# Minibinder mutations against a Bradyrhizobium DUF1476 protein

The target is a DUF1476 domain-containing protein from Bradyrhizobium sp.

Target sequence: MRDRAERYADNKARRHGTMTTLDKRENAFEAEFAHQEELKFRARERAVRNLAIWAAGRLGKAGDALDAYARDVVDADITSPAIDATIKRVAEVLAPHGIGEKEIRRMMDRLMSAADLELRSPGQPSS

Starting minibinder: SAEELRERLAEALELAAEAELSEEQEEYIQLYANAFNKALEEYIANGGSRGIFGFALRNVFQIKEIVEEADEEAAAQ

Predicted structure:
């Protein structure tokens, strides 16, 4: 009895071995799905980077120290399943400066919206 | 590394194989696996970019979330 991983592989191989009009539409849908997921990832990456730059400024960091902090925050976020870990990480360092999780989440929401707009402008079809 | 990314996808797909998945959940897992494979090809071709690694890994996270949702639904039955 085959397991589910082998069944997934069999189904994918069957689809790739036959190119019909339906297969072409499925490939286009799969490509668009992957493209939209990449845009979501890039928007999150940009927003997290800008959040880290903002936070670094509140910590008094500049130049190389600011860049290093921003890189560290982005690298940690890339391996995090959810944004909440990143927001809490930034909140821990900003708490002594009187900036709490609610303000950080509000800033992140603004940065996500800005990143979505920026990525949609240069070549993304839009509504 | 590419080996690490392949291991993470394989683990997620093994979890999916043991879960009670709806047809829609199976379709989305396939979509995320396809996106992962595209990202892995780009990762190898571009010398291991951190951003491409992160995007590939994000798709694995999405697969694991679907499996967790399916397990919660099964437990609720």
């Amino acid at each position: 009895m085959r397991d589910r991983a082998e069944r997934y592989a069999d189904n994918k191989a069957r689809r790739h071995g036959t190119m019909t009009t339906l297969d072409k539409r499925e490939n286009a849908f799969e490509a668009e799905f992957a493209h939209q997921e990449e845009l979501k990832f890039r928007a999150r990456e940009r927003a997290v980077r800008n959040l880290a730059i903002w936070a670094a400024g509140r910590l008094g960091k500049a130049g190389d120290a600011l860049d290093a902090y921003a890189r560290d925050v982005v690298d940690a976020d890339i391996t995090s399943p959810a944004i909440d870990a990143t927001i809490k990480r930034v909140a821990e360092v900003l708490a002594p400066h009187g900036i709490g999780e609610k303000e950080i989440r509000r800033m992140m929401d603004r940065l996500m919206s800005a990143a979505d707009l920026e990525l949609r402008s240069p070549g993304q079809p839009s509504s | 590394s590419a080996e690490e990314l392949r291991e993470r996808l394989a683990e997620a797909l093994e979890l999916a194989a043991e879960a009670e998945l709806s047809e829609e959940q199976e379709e989305y897992i396939q979509l995320y696996a396809n996106a992962f494979n595209k990202a892995l090809e780009e990762y190898i071709a571009n010398g291991g970019s951190r951003g491409i690694f992160g995007f590939a890994l994000r798709n694995v996270f999405q697969i694991k979330e679907i499996v967790e949702e399916a397990d919660e639904e099964a437990a609720a039955q």

All structures here were predicted, and every effect on binding was computed from them rather than measured.

## Helix 2 and the preceding loop

The first candidate carried Tyr32Val, in the binder's second helix, where the tyrosine lay against target Phe33 and Glu37. Computed binding fell sharply, and the model could not place the binder reliably. A short, branched valine probably could not cover the surface that the ring had reached.

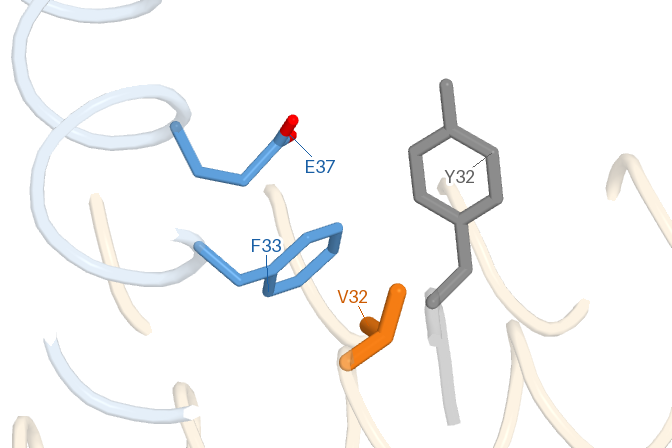
Tyr32Val beside target Phe33 and Glu37, with the old side chain in gray, the new one in orange and target residues in blue. Dashes in these pictures mark polar contacts in a single prediction; the description keeps to bonds found in a majority of the models.

Leu21His/Glu26Asp/Tyr28Pro changed a loop leucine that grazed target Arg4, a glutamate that formed a salt bridge with Arg4, and a tyrosine resting on target Phe33. It was a far poorer predicted binder than the parent, the best design so far. No dependable complex emerged. Proline both removes the ring and disrupts helical hydrogen bonding, making it a plausible but unproven culprit.

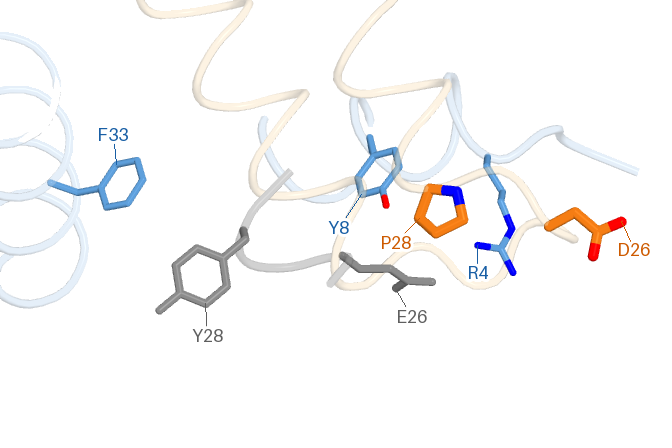
Glu26Asp and Tyr28Pro, overlaid on the parent's pose, with target Arg4, Tyr8 and Phe33.

Gln30Glu altered a helix 2 residue with no lasting target contact. The result was a predicted loss. Binder Leu13 picked up target Ala5, but the new carboxylate sat near the target's own Glu30, and repulsion between the like charges was the likely cost.

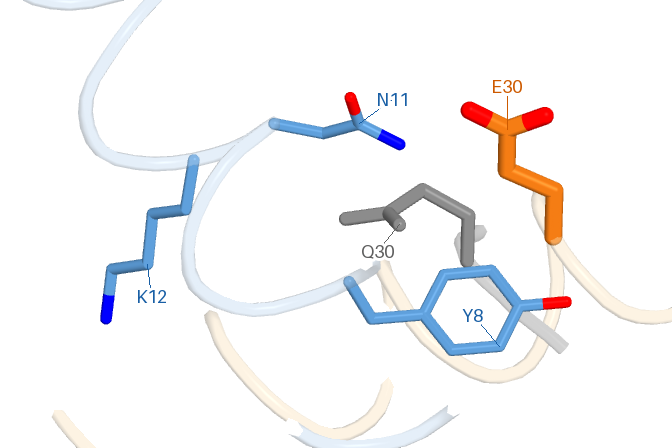
Gln30Glu with target Tyr8, Asn11 and Lys12.

## Helix 3 around target Phe41

Phe55His replaced a helix 3 ring that nestled against target Glu37, Glu38 and Phe41. By the model, this candidate was much less likely to bind, and its position on the target became uncertain. Although two of those neighbors are acidic, their carbon stems and the Phe41 ring probably suited phenylalanine better than a smaller, polar imidazole.

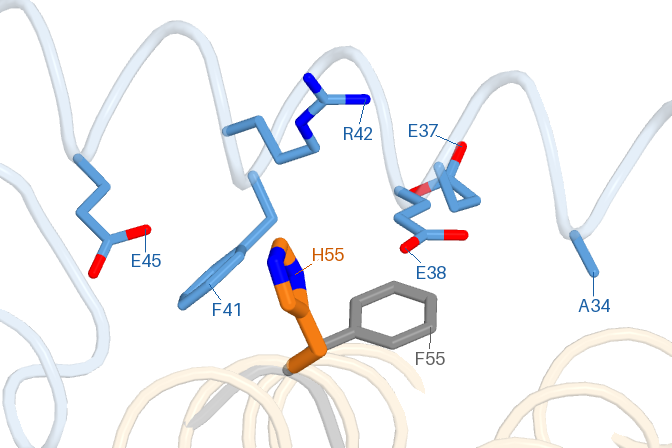
Phe55His, overlaid on the parent's pose, with target residues including Glu37, Glu38 and Phe41.

Gly51Leu added a side chain where helix 3 had only brushed target Phe41. Computed binding went up, and this candidate became the parent. The leucine settled against target Ile78, while binder Arg58 gained packing with target Arg44. Filling vacant space beside a hydrophobic residue probably buried more nonpolar surface.

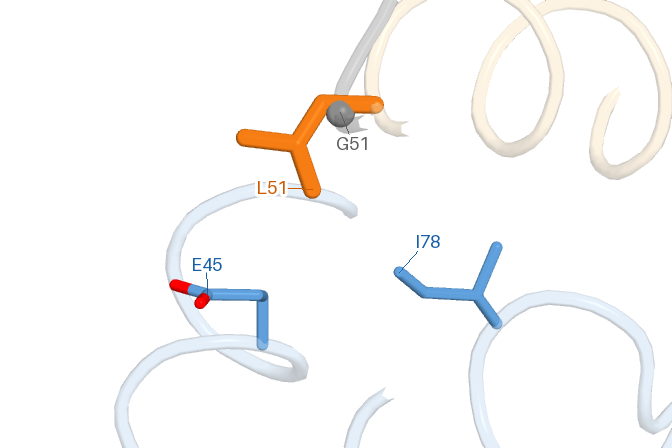
Gly51Leu with target Glu45 and Ile78.

Arg58Met changed an arginine that lay along target Phe41 and Arg44, despite sharing the latter's charge, and hydrogen-bonded to the backbone of target Asp77. It ranked far below the parent, with no trustworthy binding arrangement. Methionine removed the like-charge pairing, but also the flat guanidinium group, whose packing and hydrogen bonding apparently mattered more.

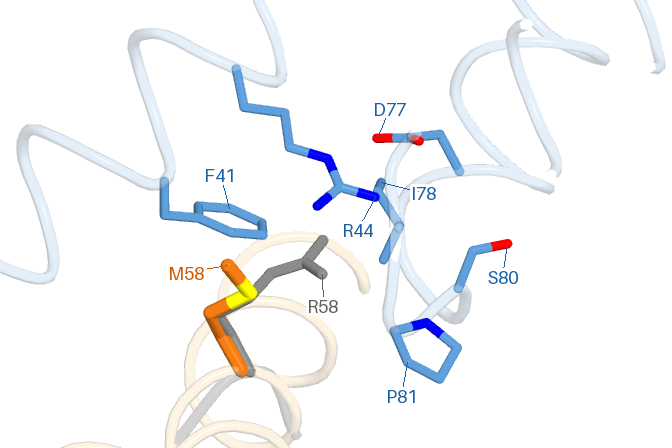
Arg58Met, overlaid on the parent's pose, with target residues including Phe41, Arg44 and Asp77.

## Across the face of helices 2 and 3

Tyr32Asn/Phe53Thr/Phe55Trp exchanged three binder rings: Tyr32 on target Phe33 and Glu37, Phe53 at the edge of target Thr79, and Phe55 on target Glu37, Glu38 and Phe41. A large predicted loss followed, and the model found no convincing complex. Asparagine may have covered too little and tryptophan may have been too bulky, but their effects could not be separated.

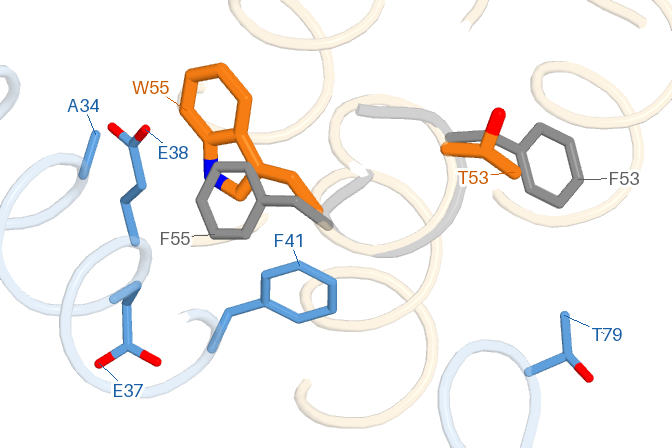
Phe55Trp and Phe53Thr, overlaid on the parent's pose, with target residues including Glu37, Phe41 and Thr79.

In Lys38Met/Gly54Met/Arg58Asn, the lysine had touched target Ala34, the glycine had skimmed target Phe41 and Ile78, and the arginine had engaged target Phe41, Arg44 and Asp77. Computed binding dropped steeply. Met38 kept Ala34, Met54 pressed on Phe41 and Ile78, and Asn58 retained only Phe41. The binder shifted, pulling Leu51, Leu57 and Phe61 off target Ile78, Thr79 and Ser80 respectively. Added bulk at 54 and lost reach at 58 could both have contributed.

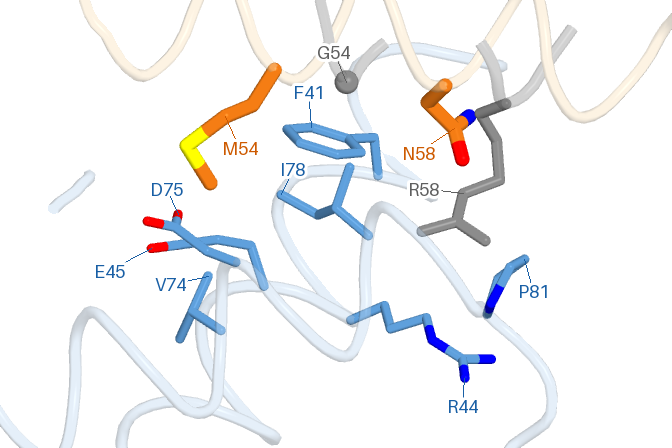
Arg58Asn and Gly54Met with target residues including Phe41, Arg44 and Ile78.

Tyr32Pro/Arg50Gly/Arg58His removed the ring on target Phe33 and Glu37, a salt bridge to target Asp75, and the arginine beside target Phe41, Arg44 and Asp77. This candidate was a poorer predicted binder. Pro32 kept only Phe33, Gly50 made no stable contact, and His58 touched Phe41 and hydrogen-bonded to Glu37. In the shifted complex, binder Leu51 left target Ile78 and binder Phe61 left target Ser80. The new hydrogen bond may have compensated partly, though the contacts did not explain why this set cost less than Tyr32Val alone had.

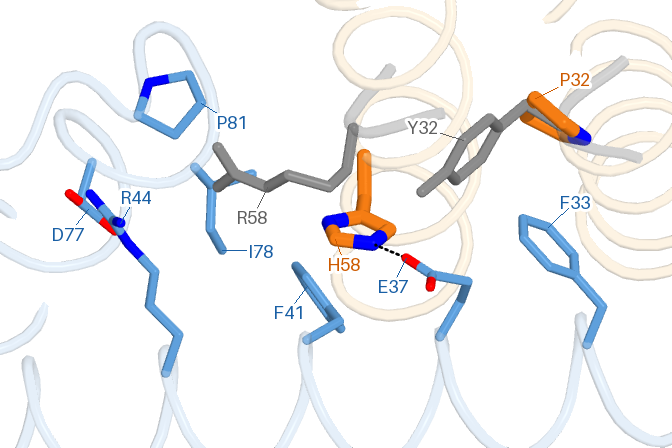
Arg58His and Tyr32Pro with target residues including Phe33, Glu37 and Phe41.

Leu31Met/Tyr32Gln/Phe61Val involved the leucine against target Phe29, Glu30 and Phe33, the neighboring tyrosine on target Phe33 and Glu37, and the phenylalanine covering target Thr79, Ser80 and Pro81. The model rated it far less likely to bind and could not settle on a placement. Losing rings at both ends of the interface was probably too much, although no single mutation could be blamed.

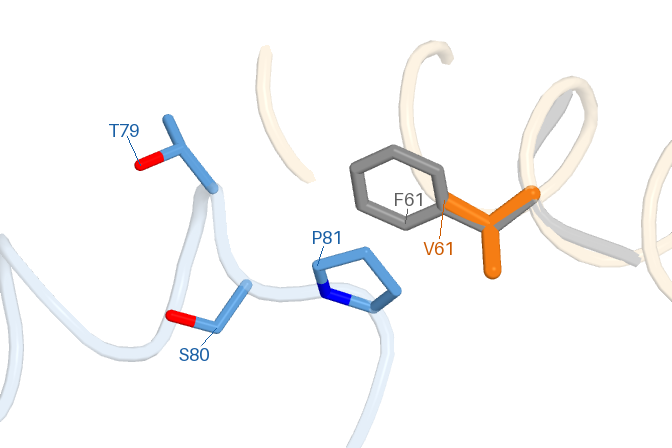
Phe61Val, overlaid on the parent's pose, with target Thr79, Ser80 and Pro81.

## Along the target's Phe29 to Glu45 helix

Ala33Thr/Asn34Tyr/Leu51Phe changed an alanine with no regular target contact, an asparagine hydrogen-bonded to target Glu30, and the leucine on target Ile78. The outcome was a predicted gain, so all three were carried into the new parent. Thr33 stayed out of contact, Tyr34 spread over target Glu30, Ala31 and Ala34, and Phe51 lay against target Phe41, Arg42 and Glu45.

Elsewhere, binder Phe53 packed against target Thr79, and binder Arg50 traded its salt bridge with target Asp75 for a hydrogen bond to that residue's backbone. Broader coverage of the target helix by the new rings was the likely benefit, but neither was tested alone.

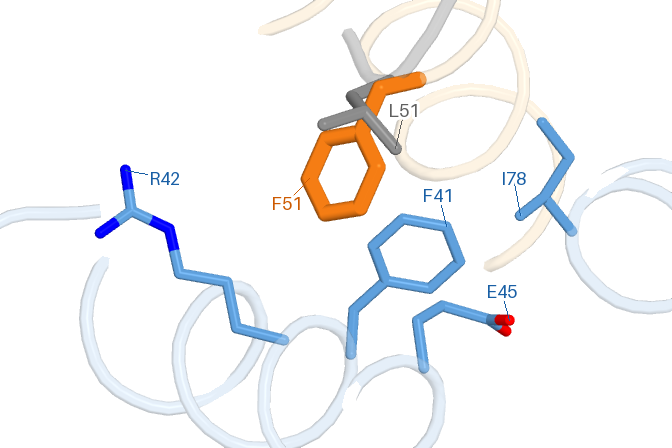
Leu51Phe with target Phe41, Arg42, Glu45 and Ile78.

Glu42Asp shortened a helix 2 side chain that sat near the like charge of target Glu38. Computed binding was essentially unchanged, and the parent was kept. The aspartate made no persistent contact and the binder moved, suggesting that this peripheral repulsion had cost little.

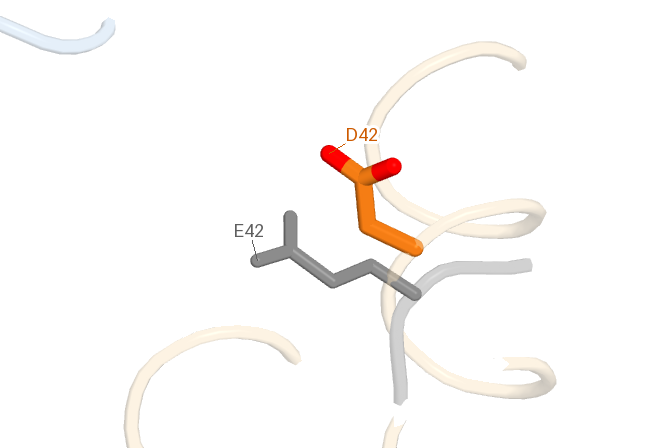
Glu42Asp, with no target residue near enough to be drawn.

## Helix 3 against target Asp75 to Pro81

Arg50His/Leu57Phe/Arg58Lys altered Arg50, which touched target Ile78 and the Asp75 backbone, Leu57 on target Thr79, and Arg58 on target Phe41 and Arg44. It ranked lower than the parent. His50 preserved the old contacts, Phe57 moved to target Pro81, and Lys58 kept Phe41 while forming a salt bridge with target Glu37. The binder shifted, and its Phe61 lost target Thr79 and Ser80. The new charge pair apparently did not make up for poorer seating on that segment.

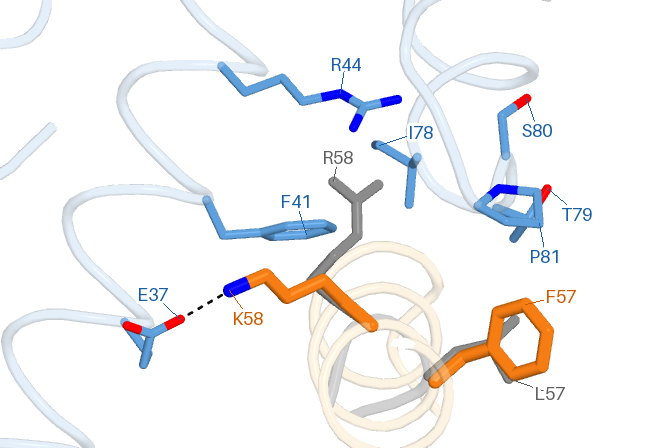
Arg58Lys and Leu57Phe with target residues including Glu37, Phe41, Thr79 and Pro81.

Glu23Asp/Gly54Asn/Arg58Tyr changed a glutamate clear of the target, the glycine just touching target Phe41 and Ile78, and the arginine on target Phe41 and Arg44. It was a much poorer predicted binder. Asp23 remained clear, Asn54 met Phe41 and Ile78, and Tyr58 touched Phe41 and hydrogen-bonded to target Glu37. As the binder moved, Arg50 lost its hydrogen bond to target Asp75, and Phe53 and Leu57 came off target Thr79. Either helix 3 mutation could have displaced it.

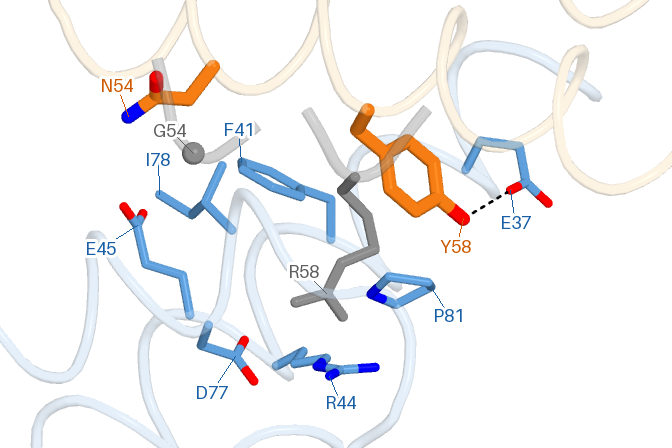
Arg58Tyr and Gly54Asn with target residues including Glu37, Phe41 and Ile78.

Gly54Val changed only that glycine beside target Phe41 and Ile78. Computed binding went down a long way. Valine packed against both residues, binder Arg50 regained its salt bridge to target Asp75, and binder Arg58 hydrogen-bonded to the Ile78 backbone. However, binder Phe53, Leu57 and Phe61 all lost target Thr79. A side chain here probably acted as a wedge, which also fitted the contacts lost in the methionine and asparagine candidates.

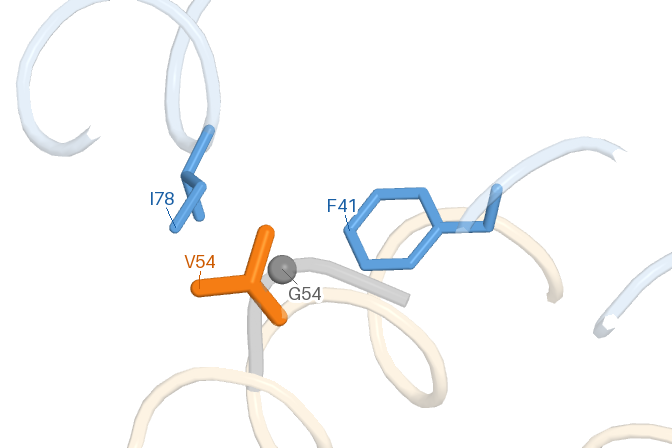
Gly54Val with target Phe41 and Ile78.

## The target Phe33 patch and its flanks

Glu23Phe/Leu31Phe/Leu57Val replaced the noncontacting glutamate, the leucine on target Phe29, Glu30 and Phe33, and the leucine on target Thr79. This brought a large predicted loss. Phe23 found no partner and Phe31 kept the same neighbors, while Val57 fell short of Thr79. That gap was a plausible cause, though crowding at 31 or an exposed ring at 23 could also have mattered.

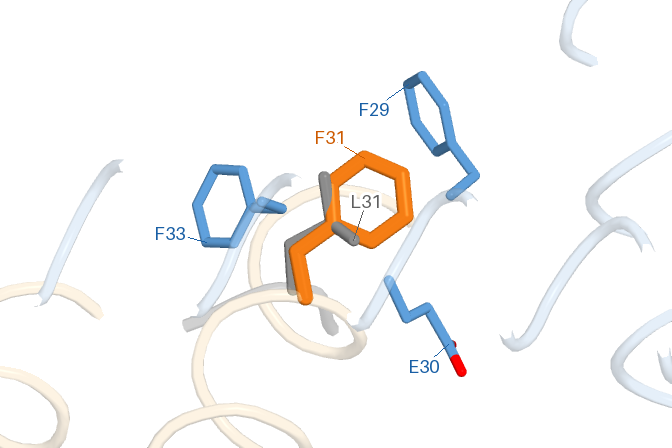
Leu31Phe with target Phe29, Glu30 and Phe33.

Tyr32Leu/Phe51Lys/Arg58Gln took away the ring on target Phe33 and Glu37, the ring on target Phe41, Arg42 and Glu45, and the arginine on target Phe41 and Arg44. The candidate ranked far lower. Leu32 held only Phe33, and Lys51 held only Glu45, with a salt bridge. Gln58 kept Phe41 and hydrogen-bonded to the backbone of target Ile78 and Ser80. Binder Gln62 also bonded to target Glu37, and binder Ala35 reached Phe33. These additions seemingly could not replace broad packing.

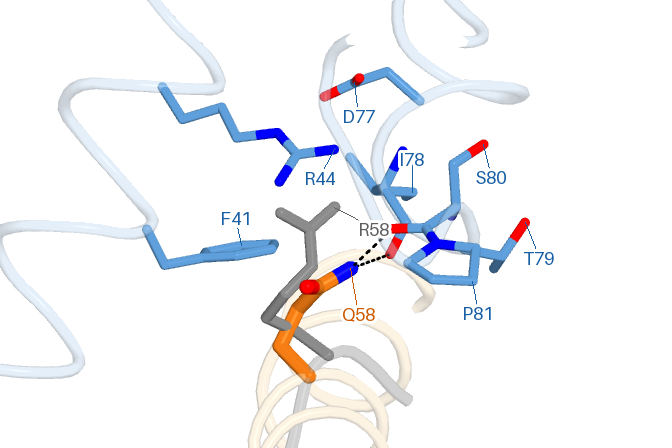
Arg58Gln with target residues including Phe41, Arg44, Ile78 and Ser80.

In Glu26Gln/Arg50Gly/Phe55Leu, the glutamate no longer had a consistent partner, the arginine had held target Asp75 and Ile78, and the ring had covered target Glu37, Glu38 and Phe41. By the model, binding became much less likely. Gln26 stayed free, Gly50 only grazed Ile78, and Leu55 lost Glu37, although binder Ala35 gained target Phe33. Reduced coverage at 50 and 55 was the probable cause.

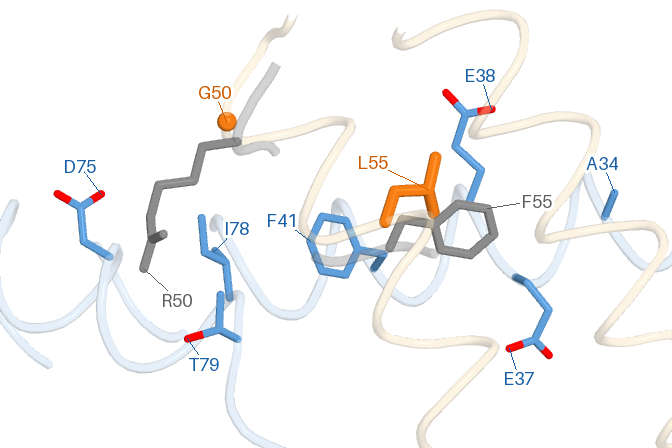
Phe55Leu and Arg50Gly with target residues including Glu37, Phe41, Asp75 and Ile78.

Glu26Gly removed that same unpartnered helix 2 side chain. The candidate ranked about level with the parent and was not carried forward. Gly26 made no lasting contact either, while binder Leu31 reached target Tyr8 and binder Arg50 formed a salt bridge with target Asp75. The starting design's salt bridge from position 26 to target Arg4 was already absent, so there was probably little to lose.

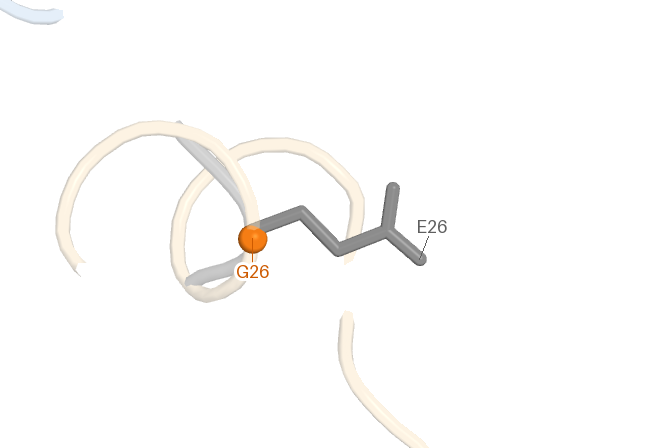
Glu26Gly, with the parent overlaid on the new pose and no target residue near enough to be drawn.

## What this target wants from a binder

The best design carried Ala33Thr/Asn34Tyr/Gly51Phe, with position 51 reached by way of leucine. It was a far better predicted binder than the start, with a confidently modelled interface.

Final minibinder: SAEELRERLAEALELAAEAELSEEQEEYIQLYTYAFNKALEEYIANGGSRFIFGFALRNVFQIKEIVEEADEEAAAQ

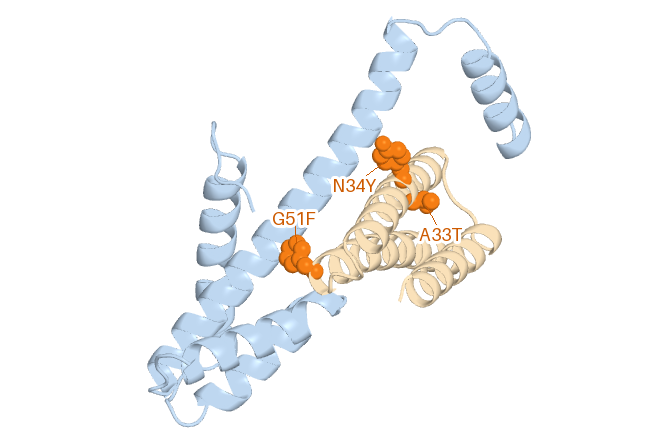
The final complex, with the target in pale blue, the binder in pale orange and side chains that differ from the start as orange spheres.

The predictions favored broad, largely aromatic packing along the target helix from Phe29 to Glu45. Binder Tyr28, Leu31 and Tyr32 surrounded target Phe33, with Tyr34 alongside, while binder Phe51 and Phe55 flanked target Phe41. Single mutations supported the rings at 32 and 55 and a hydrophobic side chain at 51. Evidence for the others came only from combinations.

On the target's Asp75 to Pro81 segment, the predictions favored keeping binder Arg50 near Asp75 and the hydrophobic Phe53, Leu57 and Phe61 on Thr79. They also favored glycine at 54, probably because it let helix 3 sit close, and arginine at 58, despite the nearby target Arg44.

The changes to avoid, by the model, were a side chain at 54, an acid at 30, smaller replacements for the central rings, and trading packing for isolated salt bridges or hydrogen bonds. The peripheral changes Glu26Gly and Glu42Asp made little predicted difference.